The binder covers a loop-rich surface on a DZANK-type domain-containing protein from Campylobacter concisus. This surface combines cysteines and hydrophobic side chains with exposed backbone and a few charges. All structures and binding outcomes here come from computation, not measurement.

Target sequence: MNNNPVKCLFCAEEIEKDLDFCPICDTQLKTQCPFCKEEVKTNATKCKFCGENLHFMPKTKKEIIKEQEESERKRLQKLKEEAREEQLKKRKRRRGNSLERAKAA

Starting binder: SNYSSRLSRETLEAFINTLQILINNGADEEIIRIVIRTINRTIDAVRFGGRFSEELYEELAEELRRRLSGDEYARFAARAITRLIRRILRQQ

Folding the sequences together gives this model.
């Protein structure tokens, strides 16, 4: 039995203290202030440590994972395109060098 | 009576947290109005109608789903508010 239960900021269900995500609604409960890096609640509109205004849009763990997977997929596709372009540049240089050598001969 | 327990301070605070996030992030006024209207209808049903019915819940949830389906703010609002009104239904 939890000694100090709290209520979720967003769904009001009783949950354990100090969770990063609500186990009921899956919503992120804590994040870092982008200015001072101190831990703040995701419903905060102002950082209590540095005073900067905050504009968090709380997301679910599922949404965060989905966005990370999409970002990784896009990054991998970009790396594949860059590798292909570099291979094409190498093939052009080899053809050009061979042609130049043949002409010189 | 049990009416006040369904609208505990923590439940009202959760409604307010959702509104504050929408306002602070500049959500469209229509989104904010729909959320406020849903909260008010819920409060009225609990306080003055005696019960928050499953029929009212389904009407409100469908309206939220239909009208708050566009951008990120609308989806957050629909998800958060629907969970809270379903909680109220379960606890009566």
């Amino acid at each position: 039995m939890n000694n100090n239960p709290v209520k979720c900021l967003f769904c009001a269900e009783e949950i354990e203290k100090d969770l990063d995500f609500c186990p009921i609604c899956d919503t992120q409960l804590k994040t870092q202030c982008p200015f001072c890096k101190e831990e703040v609640k995701t419903n905060a509109t102002k950082c209590k440590f540095c005073g900067e205004n905050l504009h968090f849009m709380p997301k679910t763990k599922k949404e965060i994972i989905k966005e990370q997977e999409e970002s990784e997929r896009k990054r991998l596709q970009k790396l594949k395109e860059e590798a292909r372009e570099e291979q094409l540049k190498k093939r052009k240089r080899r053809r050009g060098n061979s042609l130049e050598r043949a002409k010189a001969a | 009576s049990n009416y006040s327990s369904r609208l505990s301070r923590e439940t009202l605070e959760a409604f307010i947290n959702t509104l504050q996030i929408l306002i602070n992030n500049g959500a469209d006024e229509e989104i904010i109005r729909i959320v406020i209207r849903t909260i008010n209808r819920t409060i009225d049903a609990v306080r003055f109608g005696g019960r928050f019915s499953e029929e009212l819940y389904e009407e409100l949830a469908e309206e939220l789903r239909r009208r708050l389906s566009g951008d990120e703010y609308a989806r957050f609002a629909a998800r958060a508010i629907t969970r809270l009104i379903r909680r109220i239904l379960r606890q009566q």

The binder meets the target with helices 1 and 4. Each step is compared with the baseline, the best design up to that point.

## Step 1

Ile21Val + Ser69Gly + Ile88Leu is predicted to strengthen binding and becomes the baseline. The smaller Val21, on helix 1, keeps isoleucine's contacts with target Phe10, Asn43, Met57 and Pro58. Positions 69 and 88 have no lasting contact before or after. Binder Leu84 gains target Ala12 while binder Arg87 loses a salt bridge, so the contacts offer no clear explanation.

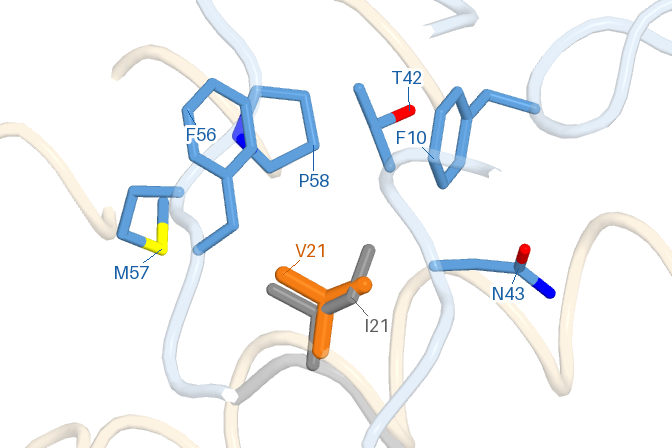
Ile21Val near target Phe10, Asn43, Met57 and Pro58, with the old side chain gray, the new one orange and target residues blue. Each close-up shows one of several predicted models, with close polar atoms joined by dashes; only those that persist from model to model count as bonds in the text.

## Step 2

With Glu10Phe + Glu13Asp + Phe76Met, computed binding goes down sharply, and no reliable pose emerges. In the baseline, binder Glu10 lies against target Lys7, binder Glu13 grazes target Leu9, and binder Phe76 spans target Phe10, Thr27, Met57 and Pro58. Flexible methionine may fill that patch less well than a ring, though the other changes could contribute.

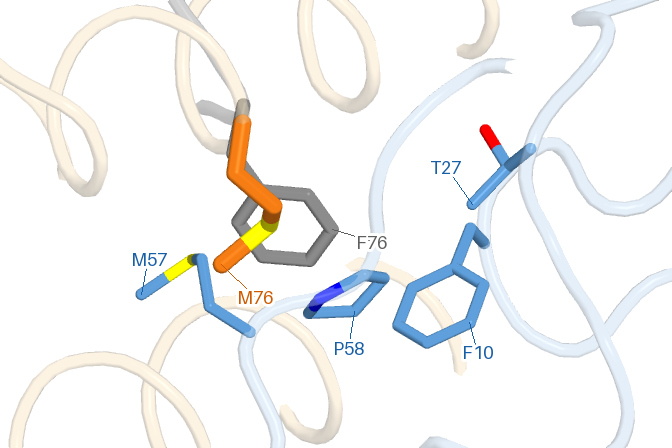
Phe76Met beside target Phe10, Thr27, Met57 and Pro58.

## Step 3

Thr18Phe + Asn24His underperforms badly in silico, leaving the binder's placement uncertain. Binder Thr18 only brushes target Phe10, whereas binder Asn24 touches target Thr45 and hydrogen-bonds with Leu54 and His55. Either new ring could be too bulky for its site.

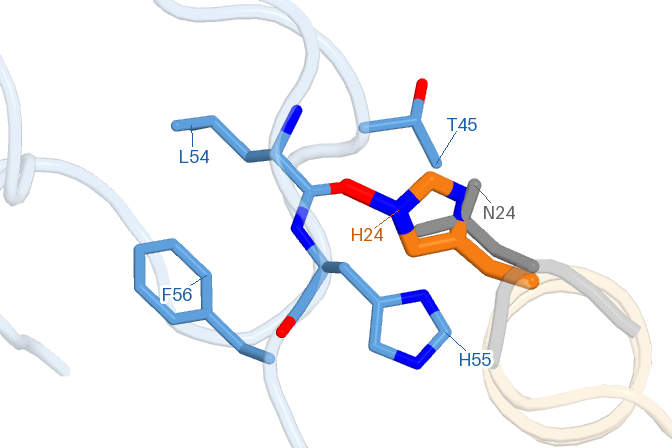
Asn24His with target Thr45, Leu54, His55 and Phe56.

## Step 4

Ala14Lys + Gln20His + Asn24Gln is predicted to be very harmful, and the model finds no dependable complex. Binder Gln20 has no persistent contact to lose. Binder Ala14, however, rests against target Phe10, where a long, charged lysine may fit poorly.

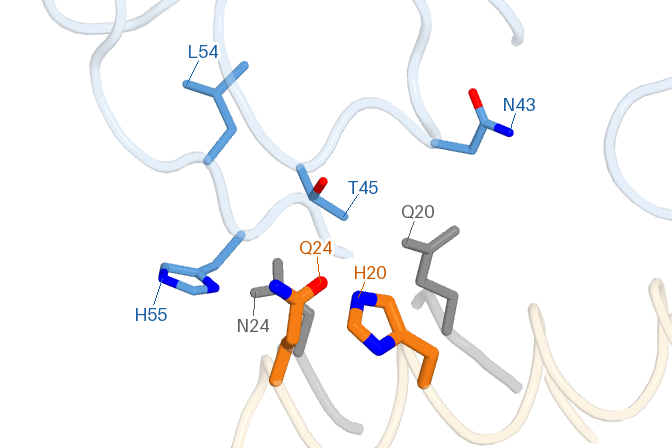
Asn24Gln and Gln20His near target Asn43, Thr45, Leu54 and His55.

## Step 5

Computed binding falls steeply with Glu10Asp + Ala14Thr + Arg83Ile. Binder Asp10 forms a salt bridge with target Lys7, and binder Thr14 adds target Cys11. But Ile83, on helix 4, loses arginine's contact with target Cys25, and binder Asn17 and Val21 both lose target Phe10. Branched threonine may push helix 1 off that ring, at a cost the new contacts cannot repay.

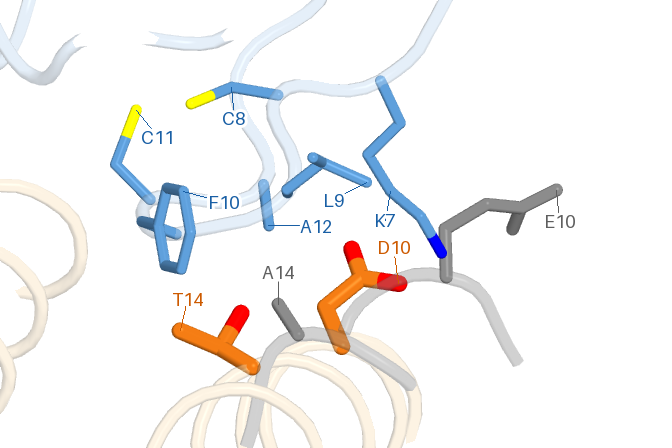
Ala14Thr and Glu10Asp along target residues Lys7 to Ala12.

## Step 6

Gln20Asn + Asn25Asp + Arg75Glu is predicted to weaken binding greatly, with no trustworthy pose. Binder Asn25 normally hydrogen-bonds to the backbone of target Phe56, and aspartate's side chain cannot donate such a bond. Binder Arg75 pairs with target Glu63, which glutamate would repel. Either loss could matter.

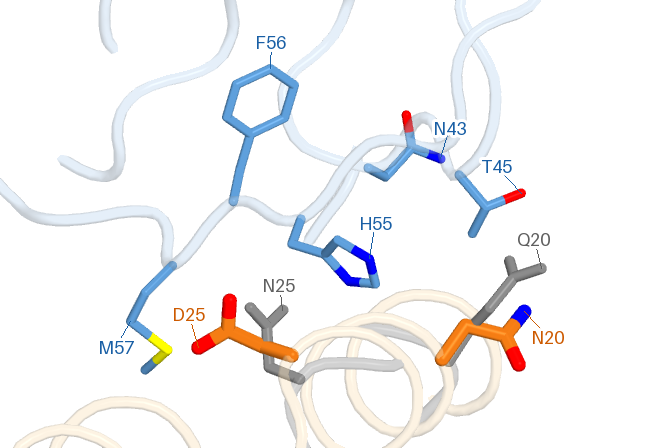
Asn25Asp and Gln20Asn near target Asn43, Thr45, His55, Phe56 and Met57.

## Step 7

Ile16Ser + Thr18Ile + Tyr73Glu underperforms in silico. Position 16 stays clear of the target, and binder Ile18 makes fuller contact with target Phe10. Binder Glu73 still touches target Met57, but a carboxylate probably suits methionine less than an aromatic ring does. Binder Asn24 also loses its bond to target Leu54, and binder Leu84 loses target Phe10 and Ala12.

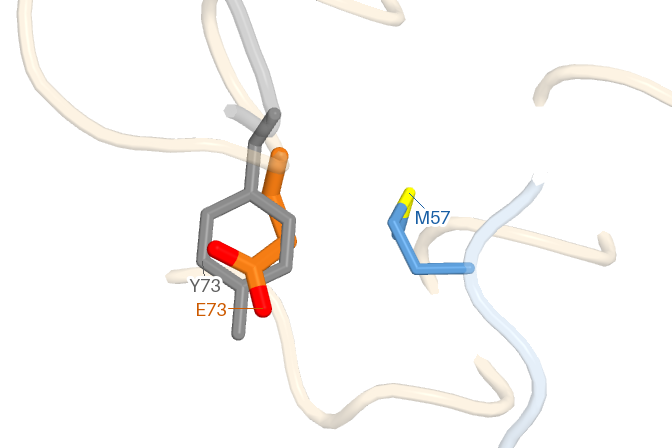
Tyr73Glu beside target Met57.

## Step 8

For Thr18Ile + Val21Ile + Leu84Ile, computed binding goes far down and the pose becomes unreliable. All three binder positions border target Phe10. Ile18 and Ile21 have each appeared in a modelled complex, so the combination may crowd the ring, but no contacts are available to confirm this.

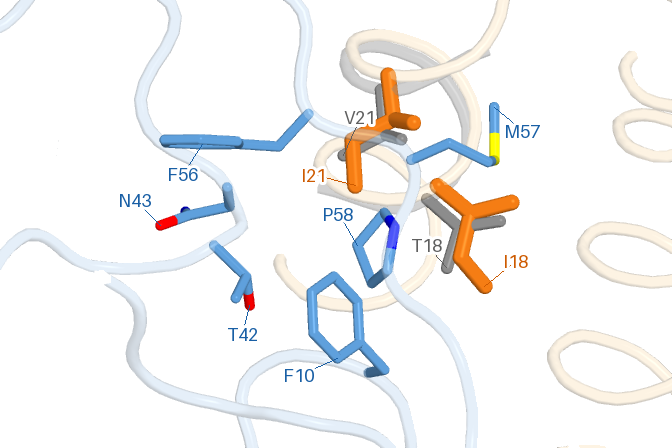
Val21Ile and Thr18Ile near target Phe10, Asn43, Met57 and Pro58.

## Step 9

Val21Phe + Ile34Val + Leu84Ile is predicted to be severely harmful and gives no credible binding mode. Binder Ile34, on helix 2, has no regular target contact. Binder Val21 nestles among target Phe10, Asn43, Met57 and Pro58, a space that may be too tight for phenylalanine.

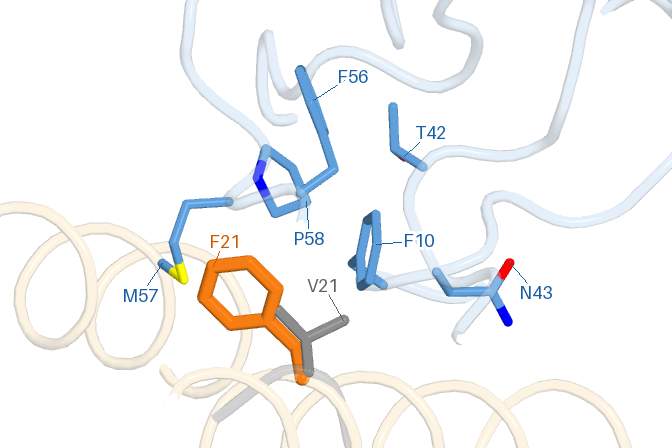
Val21Phe laid onto the baseline's pose, among target Phe10, Asn43, Met57 and Pro58.

## Step 10

Asn24Gln + Arg83Met is predicted to be harmless, with about the same computed binding, and the baseline stays. Binder Gln24 keeps target Thr45 but loses the hydrogen bonds to Leu54 and His55. Binder Met83 retains target Cys11 and Cys25 and adds Ile24. The extra hydrophobic contact may offset the lost bonds.

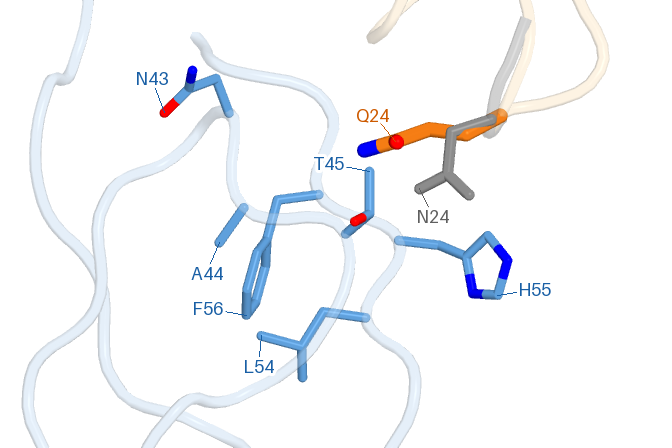
Asn24Gln near target Asn43, Thr45, Leu54 and His55.

## Step 11

With Asn24Gln + Arg83Val, computed binding goes down. Binder Gln24 sheds the same bonds, and binder Val83 touches target Cys11 and Cys25 without reaching Ile24. Only position 83 differs from step 10, so methionine is favored over valine here, probably for its reach.

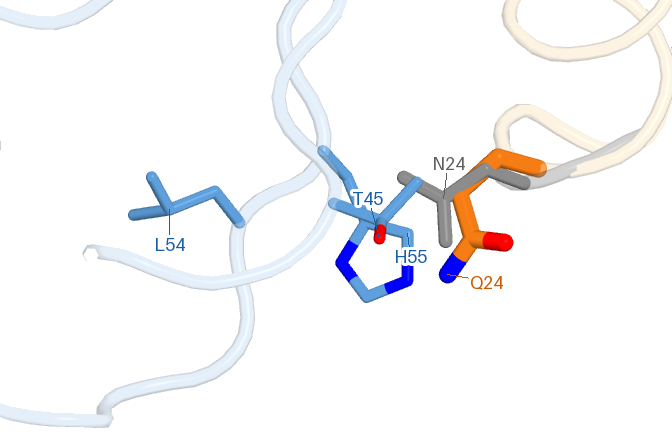
Asn24Gln beside target Thr45, Leu54 and His55.

## Step 12

Ala14Leu + Glu72Asp is predicted to weaken binding substantially, and no convincing pose remains. The shorter Asp72 might lose the binder's contact with target Met57 at that position. Leu14 needs more room against target Phe10 than alanine does, echoing steps 4 and 5, which also enlarge this binder residue.

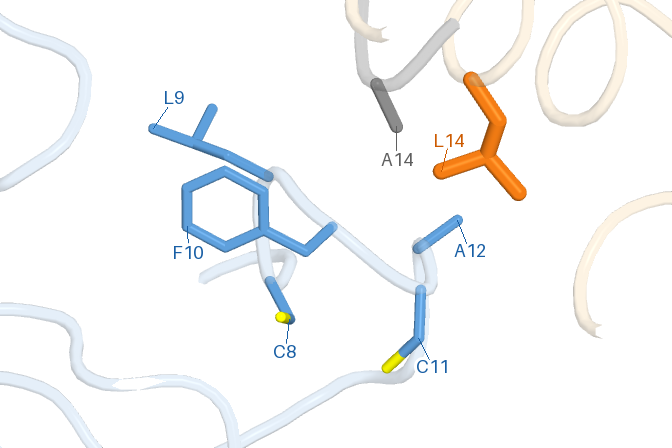
Ala14Leu next to target Leu9, Phe10, Cys11 and Ala12.

## Step 13

Glu10Asp + Glu72Asp + Ala80Val underperforms the baseline in silico. Binder Asp10 stays against target Lys7, and binder Val80 against target Phe10. Binder Asp72 trades target Met57 for a salt bridge with Lys59, but also approaches the like-charged Glu67, which may cancel the benefit. Since Asp72 permits a pose here, Leu14 looks the likelier problem in step 12.

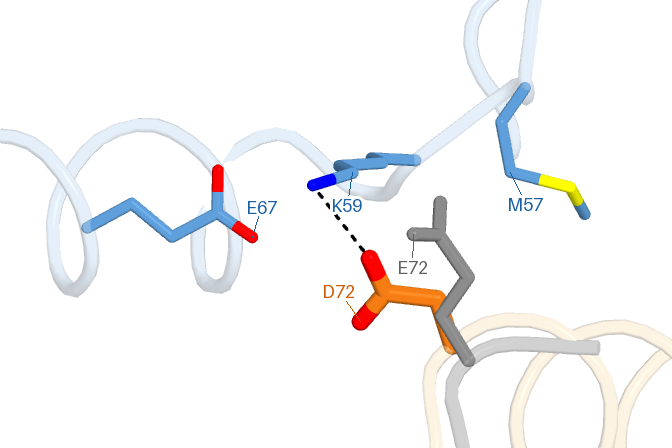
Glu72Asp with target Met57, Lys59 and Glu67.

## Step 14

Computed binding goes up with Ala80Pro + Leu84Ile, and both are carried forward. On helix 4, Pro80 touches target Phe10, Cys11 and Cys25, where alanine reached only Phe10. Binder Ile84 gives up target Phe10 and Ala12 but keeps Cys11. Binder Arg79 and Arg87 gain hydrogen bonds to the backbone of target Cys25 and Cys11, respectively.

Proline often disrupts helices, yet here its compact ring may seat the helix more closely. Ile84 also appears in steps 8 and 9, so its effect may depend on its neighbors.

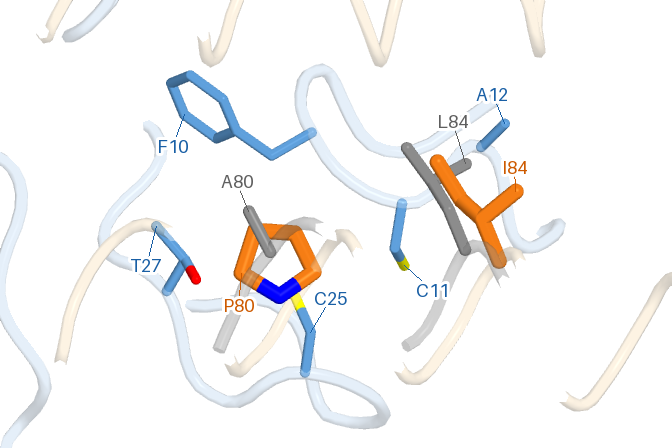
Ala80Pro and Leu84Ile against target Phe10, Cys11, Ala12, Cys25 and Thr27.

## Step 15

Asn17His + Phe76Val is predicted to do major harm, and the binder cannot be placed reliably. Binder Asn17 hydrogen-bonds to target Asn43 and the backbone of Leu9, a geometry histidine may not reproduce. Valine is also probably too small to cover the patch beneath binder Phe76.

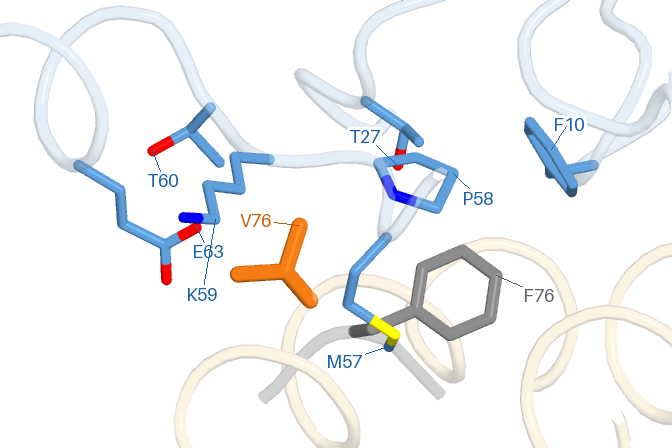
Phe76Val laid onto the baseline's pose, near target Phe10, Thr27, Met57 and Pro58.

## Step 16

Thr18Ile + Gln20Ser outperforms the baseline in silico and replaces it. Binder Ile18 turns a glancing contact with target Phe10 into real packing, while Ser20 largely withdraws from target Thr45, which glutamine had come to touch. A hydrophobic side chain plausibly suits the ring, but Ile18 is also present in steps 7 and 8 and cannot take sole credit.

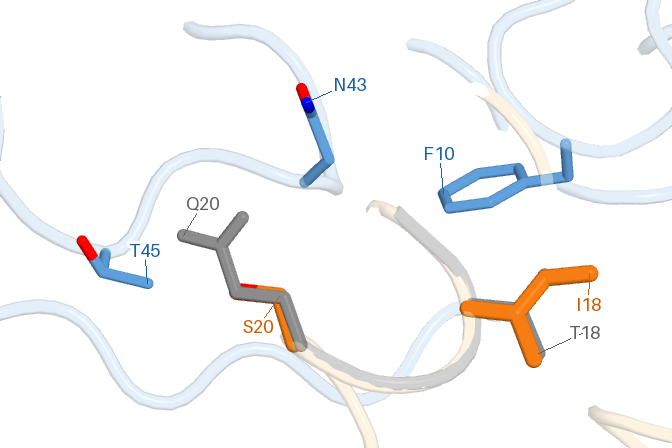
Gln20Ser and Thr18Ile with target Phe10, Asn43 and Thr45.

## Step 17

Glu10Leu + Ile18Leu + Val21Ala is predicted to weaken binding markedly, without a dependable pose. Leu10 removes the binder's negative charge beside target Lys7, and Leu18 reshapes the side chain against target Phe10. Ala21 may leave a gap where valine meets target Phe10, Asn43 and Pro58.

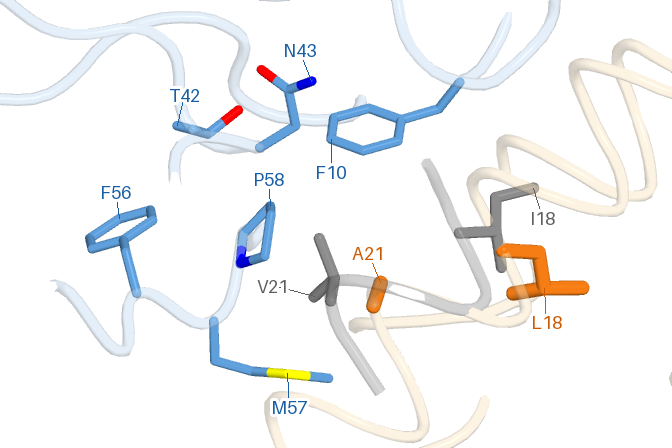
Val21Ala and Ile18Leu laid onto the baseline's pose, near target Phe10, Asn43 and Pro58.

## The resulting design

The best design comes from step 16 and carries Thr18Ile + Gln20Ser + Ile21Val + Ser69Gly + Ala80Pro + Leu84Ile + Ile88Leu. Its predicted binding is far better than the starting binder's, and its interface is modelled with confidence.

Final binder: SNYSSRLSRETLEAFINILSVLINNGADEEIIRIVIRTINRTIDAVRFGGRFSEELYEELAEELRRRLGGDEYARFAARPITRIIRRLLRQQ

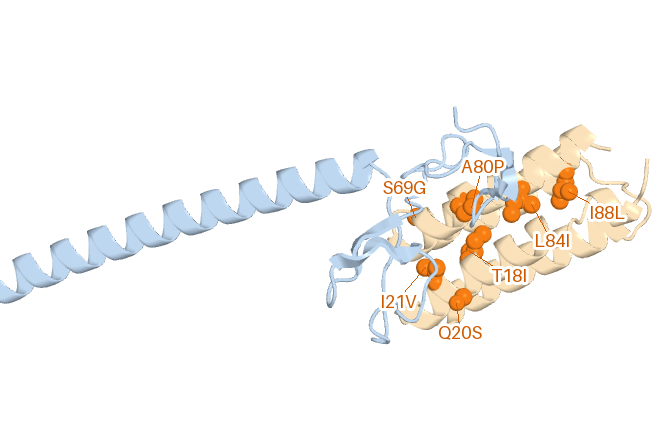
The final complex, with the target pale blue, the binder pale orange and side chains that differ from the start as orange spheres.

## What this target wants

The predictions favor a close hydrophobic fit around target Phe10 and Cys11. On the binder, that means small Ala14, medium-sized Ile18 and Val21, aromatic Phe76, and Pro80 paired with Ile84. Tyr73 covers target Met57, and a long arginine or methionine at binder position 83 reaches target Ile24 and Cys25.

Around this core, they favor short amides at binder positions 17, 24 and 25 for hydrogen bonds to the target backbone. Binder Arg75 and Arg79 complement target Glu63, binder Arg87 and Arg90 complement target Glu13, and acidic binder Glu10 sits beside target Lys7.

The changes to avoid in the binder are enlarging position 14, putting phenylalanine or alanine at 21, replacing Phe76, using short branched residues at 83, and adding acids at 25, 73 or 75. Because every step combines changes, these are inferences from the predictions rather than rules for single residues.